# Designing a minibinder against a bacterial phosphoribosyltransferase domain-containing protein

Target sequence: MKKKILSFFNSIFHEKCMGCDSESRPEFYGFCEDCWRRIIFIENCGKNNNWSFAKYEGPIKKAICDFKYLGKKSYGKNFGKLLCEFIKRNDFPDFDLIIPIPLHWKKEFSRGFNQSAIISVYLGKFLKKPVMLGNLVKIKNTVSQTQLSESERKENVKGSFKVKKQRLIKGKNILLVDDVKTTGATTEEAKRVLKKNGAKKVIILTVASS

Starting minibinder: MSSRKIKNVFVDRENGSVYILDKDGMIIFVEVDPSIRNDEEALLSLAAKYSDDGYDKAIEYLN

All structures and mutation effects described here came from computation, and none was measured in an experiment.

## Design 1: Y19R + D24I + I28V

The combination Y19R + D24I + I28V underperformed the starting minibinder in silico. It put a positive charge in the binder's second strand, removed a negative charge from a loop and shortened a side chain in the third strand. Neither sequence could be placed on the target with confidence, so no contacts explained the difference. The starting sequence remained the template, the best design so far and the basis for the next mutation.

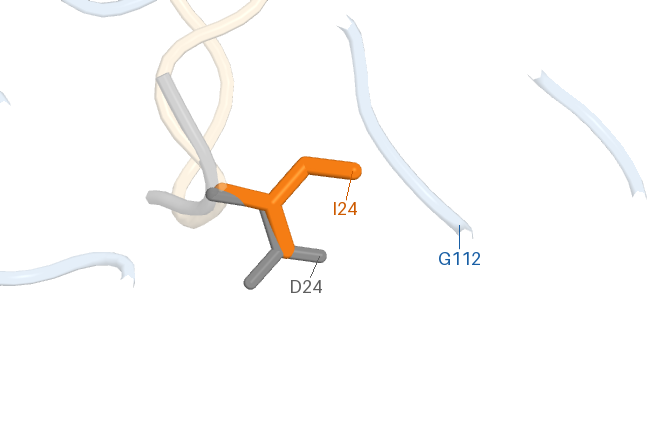
D24I near target G112, with the old binder laid onto the new pose, the old side chain in gray, the new one in orange and target residues in blue. These views use one predicted model apiece and draw its polar contacts as dashes; the discussion ignores those that don't recur across predictions.

## Design 2: N15Q

With N15Q, predicted affinity was essentially unchanged. The longer amide in this binder loop formed a hydrogen bond to target K77 and lay against both K77 and K125, whereas the template had no reliable pose. Reaching these lysines with a neutral side chain was apparently not enough, and the mutation was not kept.

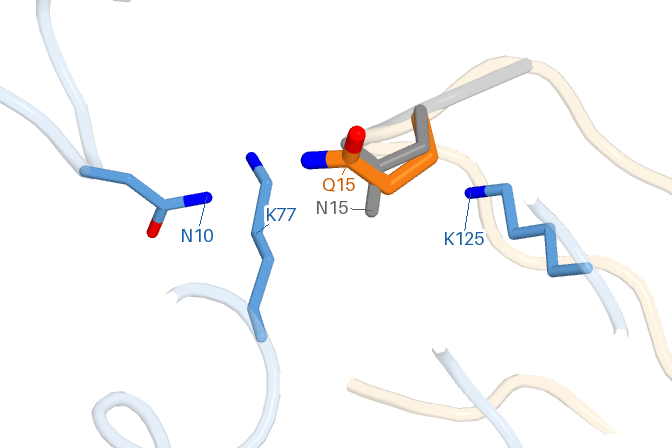
N15Q with target N10, K77 and K125, the old binder laid onto the new pose.

## Design 3: N15D

N15D was predicted to strengthen binding. Aspartate is nearly the same size as asparagine but carries a negative charge, and binder D15 formed a salt bridge with target K125. Since glutamine had brought no gain, charge probably mattered more than reach at this position. This design became the template.

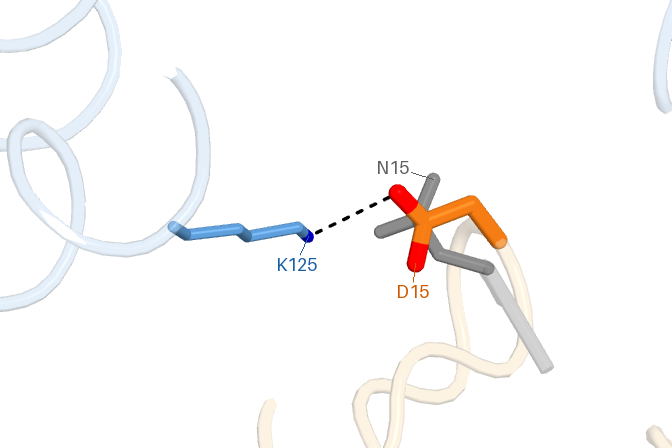
N15D and target K125, with the old binder laid onto the new pose.

## Design 4: F10W

Predicted affinity rose with F10W. In the binder's first strand, F10 had made no persistent contact with the target, but the larger tryptophan ring rested on target A117, V121 and L133, a nonpolar patch spanning a helix and a strand.

The binder also shifted. Its D12 exchanged a salt bridge with target K125 for one with K77, and both packed against and hydrogen-bonded to target Y122. Binder F29 left target V121 and V131. The gain plausibly came from covering the nonpolar patch together with this new polar arrangement, and W10 was carried forward.

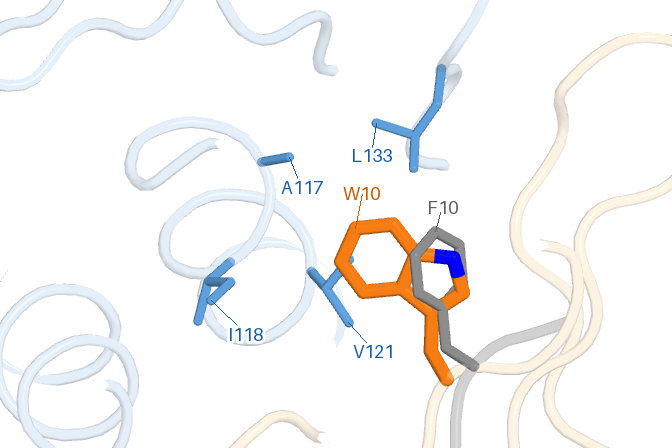
F10W with target A117, I118, V121 and L133, the old binder laid onto the new pose.

## Design 5: K23H

K23H lowered predicted affinity. Binder K23, a loop residue, had made a backbone hydrogen bond to target K165, although its charge lay near that of target R167. Histidine should have eased that repulsion, but it only grazed K165.

The shift seen with F10W was also partly reversed. Binder D12 returned to target K125, losing its salt bridge with K77 and hydrogen bond to Y122, while binder W10 left target L133 and binder F29 returned to target V121 and V131. These changes may have outweighed any electrostatic relief. The template kept K23.

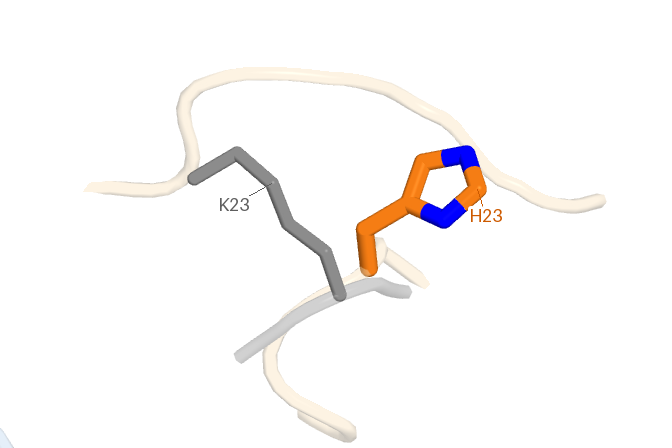
K23H, with no target residue close enough to be drawn.

## Design 6: R4E + D12E

The double mutant R4E + D12E was predicted to weaken binding. Binder position 4 had no stable target contact with either side chain. Binder E12 preserved the interactions with target Y122 but paired with K125 instead of K77.

In the shifted pose, new contacts formed with target K125, K128 and P130, but binder W10 and L21 both left target L133, and binder K23 lost its backbone bond to target K165. The longer acid may have displaced the binder, although R4E could also have contributed. Neither mutation was retained.

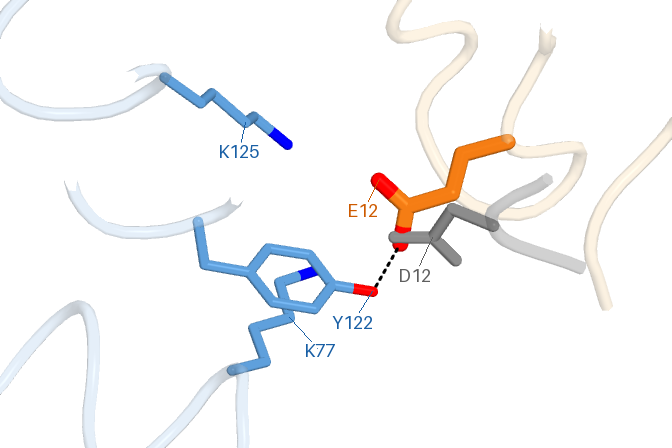
D12E with target K77, Y122 and K125.

## Design 7: R4Y

Predicted affinity fell sharply with R4Y. Neither arginine nor tyrosine at this binder loop position touched the target consistently, yet the pose moved much as it had with K23H. Binder D12 switched from target K77 to K125 and lost its hydrogen bond to Y122, and binder W10 separated from target L133. The contacts did not reveal why a mutation outside the interface had so large an effect. The template was unchanged.

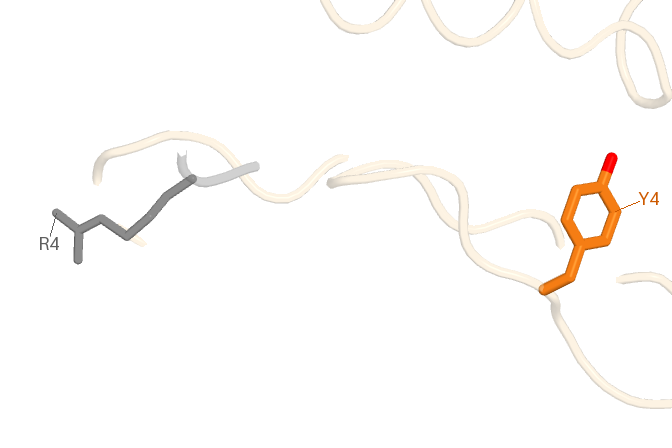
R4Y, with the old binder laid onto the new pose and no target residue near enough to show.

## Design 8: K23Q

K23Q underperformed the template in silico. Like histidine, glutamine lost the backbone hydrogen bond to target K165 and made only a glancing contact there. Binder D12 again moved from target K77 to K125, binder W10 left target L133, and binder F29 settled on target V121 and K129. Two different replacements had now disturbed the same contacts, suggesting that lysine helped to maintain this pose despite the nearby positive charge. K23 stayed.

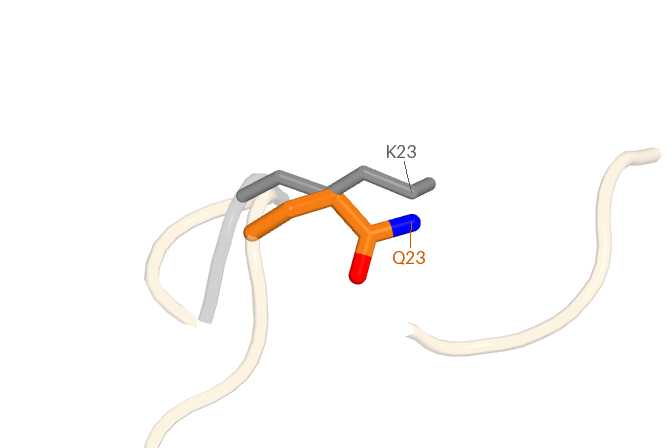
K23Q, with no target residue within drawing range.

## Design 9: I27T + L62F + N63F

For I27T + L62F + N63F, predicted affinity was much lower. In the binder's third strand, I27 had packed against target V121, V131 and L133. The smaller, polar threonine kept the backbone hydrogen bond to V131 but packed only against V121.

At the binder's C terminus, L62 had rested on target I118, V121 and Y122, whereas F62 reached only V121. Binder F63 lost the asparagine's contact with target S74 and merely brushed K73. The salt bridge from binder D12 to target K77 also disappeared, as did contacts with target L133 and K165. Poorer nonpolar packing was a likely cause, but no single mutation could be blamed, and all were discarded.

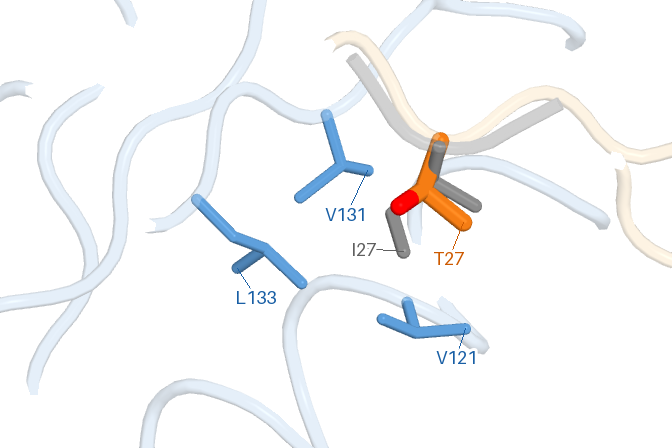
I27T with target V121, V131 and L133.

## Design 10: D15N + K23E

D15N + K23E was predicted to weaken binding greatly, and the complex no longer had a dependable pose. In the template, binder D15 formed salt bridges with target K77 and K125, which a neutral asparagine could not reproduce. Glutamate at binder position 23 might seem a good partner for target K165 and R167, but it did not rescue the design. The result was consistent with the earlier benefit of D15, although K23E may have added to the loss. The template stood.

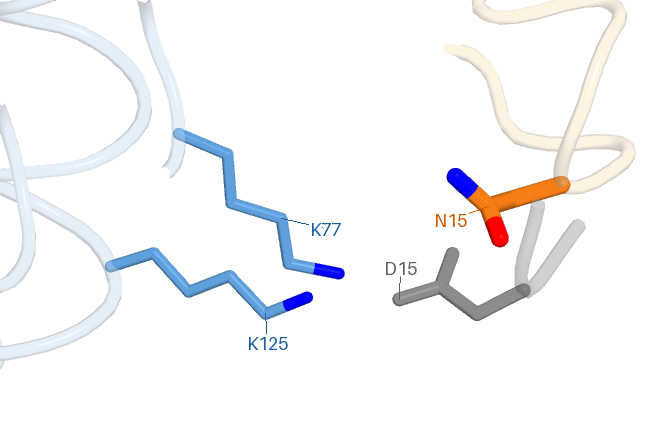
D15N with target K77 and K125, the variant laid onto the earlier design's pose.

## Design 11: Y19F + I27V

Y19F + I27V outperformed the template in silico. In the binder's second strand, Y19 had only skimmed target K125. Without the hydroxyl group, F19 packed against target V121, Y122 and K125, perhaps because the ring could sit closer without burying a polar group.

Binder V27 kept the isoleucine's packing on target V121, V131 and L133, along with the backbone bond to V131. Valine resembles threonine in shape, so the contrast with design 9 suggested that this site preferred a nonpolar side chain. Binder N63 lost its contact with target S74. The new contacts pointed to F19, but the mutations were not tested separately, and both entered the template.

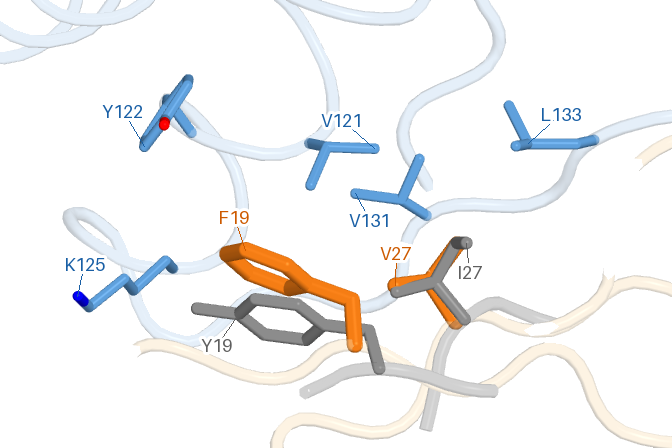
Y19F and I27V with target V121, Y122, K125, V131 and L133.

## Design 12: S2H + E14D + D24P

Predicted affinity dropped steeply with S2H + E14D + D24P. Binder positions 2 and 14 made marginal contacts at most, before or after mutation. Binder D24, however, had formed salt bridges with target K165 and R167 and packed against L168, while proline barely reached K165.

The backbone bond from neighboring binder K23 to target K165 was lost too, as was binder W10's contact with target I118. Proline removes the charge and restricts the backbone, making D24P the likeliest cause, though it was not isolated. None of the mutations was kept.

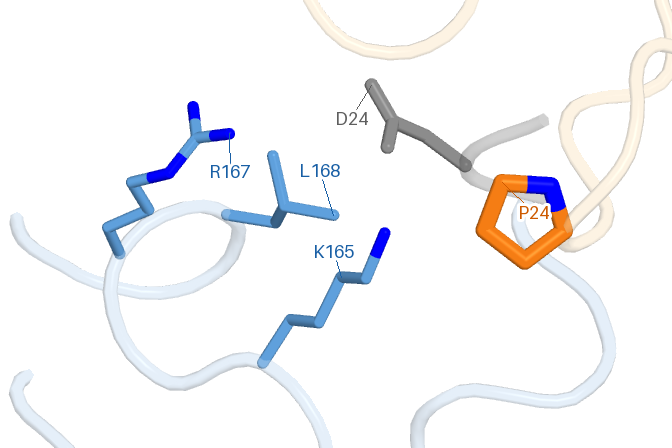
D24P with target K165, R167 and L168.

## Design 13: D12E

Tested alone on the current template, D12E gave a much lower predicted affinity. Binder E12 retained the hydrogen bond to target Y122 but lost both the packing against that ring and the salt bridge with K77. Binder W10 also left target A117 and I118, and binder K23 lost its backbone bond to target K165. Because the charge was the same, the extra methylene group was probably too much for the spacing between K77 and Y122. D12 was retained.

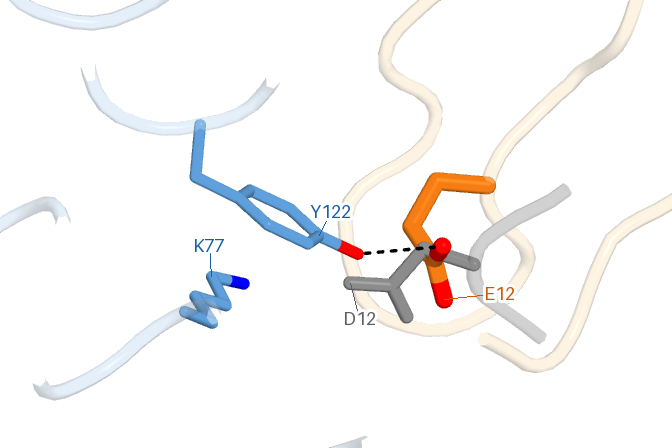
D12E with target K77 and Y122.

## Design 14: I36T

I36T raised predicted affinity. This position lay in the binder's first helix and had no lasting contact with the target as either isoleucine or threonine. An effect on the binder's own structure was possible, but the contacts offered no explanation. T36 joined the template.

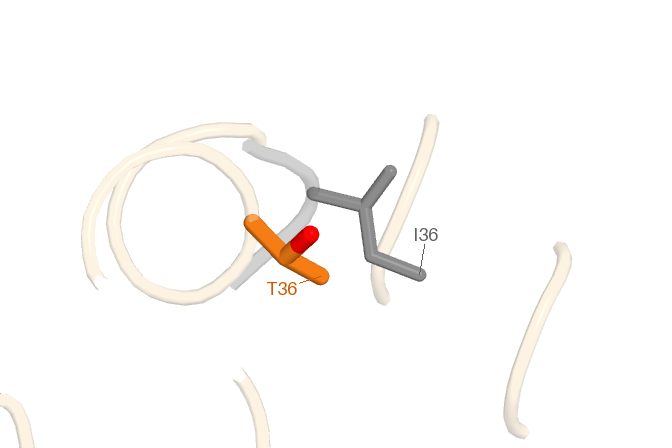
I36T, with no target residue close enough to appear.

## Design 15: I20L + D39S + A58P

Together, I20L + D39S + A58P were predicted to strengthen binding. None of these binder positions, one in the second strand and two in loops, engaged the target steadily before or after mutation.

Some polar contacts even disappeared: binder K23 lost its backbone bond to target K165, binder D24 its salt bridge with target R167, and binder E60 its salt bridge with target K73. These interactions were apparently dispensable here, but the source of the gain remained unexplained. All three mutations were carried forward.

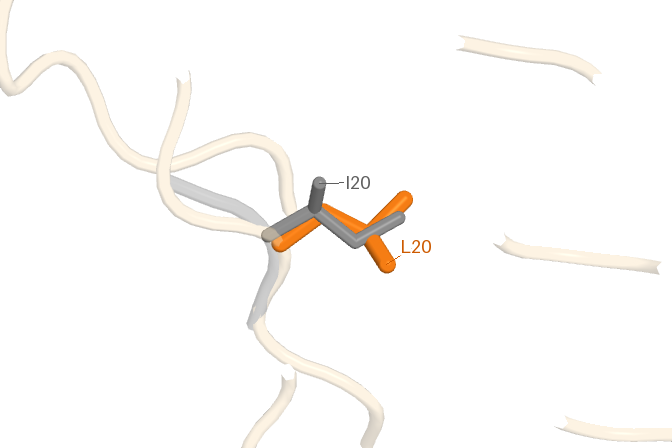
I20L, with no target residue near enough to be drawn.

## Design 16: L62A

With L62A, predicted affinity fell. Binder L62 had packed against target I118 and Y122 and made a backbone hydrogen bond with S74. Alanine lost that bond and only lightly touched target K73 and Y122. Binder W10 gained contact with Y122 but left target A117 and L133. A methyl group was probably too small to hold the binder's tail against the target helix, and leucine was kept.

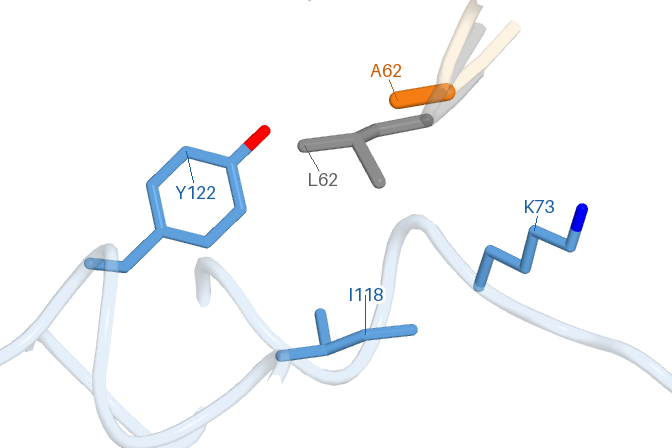
L62A with target K73, I118 and Y122.

## The final design

Design 15 was the best overall, carrying F10W + N15D + Y19F + I20L + I27V + I36T + D39S + A58P. It far outperformed the starting minibinder in silico and had a confidently predicted interface.

Final sequence: MSSRKIKNVWVDREDGSVFLLDKDGMVIFVEVDPSTRNSEEALLSLAAKYSDDGYDKPIEYLN

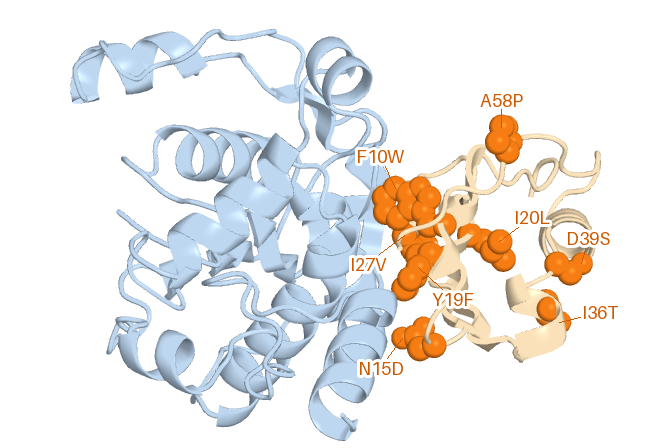
The final complex, with the target in pale blue, the binder in pale orange and side chains that differ from the start as orange spheres.

## What this target wants from a binder

The predictions favored nonpolar side chains over target A117, I118, V121, Y122, V131 and L133. The binder supplied a large aromatic ring at W10, a ring without a hydroxyl at F19, and aliphatic side chains at L21, V27 and L62. Binder G25 and V27 paired through their backbones with target L133 and V131, while binder M26 packed on target L97 and M132.

Around this patch, the predictions favored acids facing the target's lysines. Binder D12, E14 and D15 paired with target K77, D15 also with target K125, and binder D24 with target K165. Position 12 needed the short reach of aspartate, and position 15 did better with its charge than with either amide.

The changes to avoid, according to these predictions, were lengthening binder D12, neutralizing D15, shrinking L62, replacing K23 with histidine or glutamine, and replacing R4 with tyrosine. Threonine at binder position 27, proline at 24 and phenylalanines at 62 and 63 were also suspect, although they were tested only in combinations. Mutations outside the interface moved predicted affinity in both directions, so contacts alone were an incomplete guide.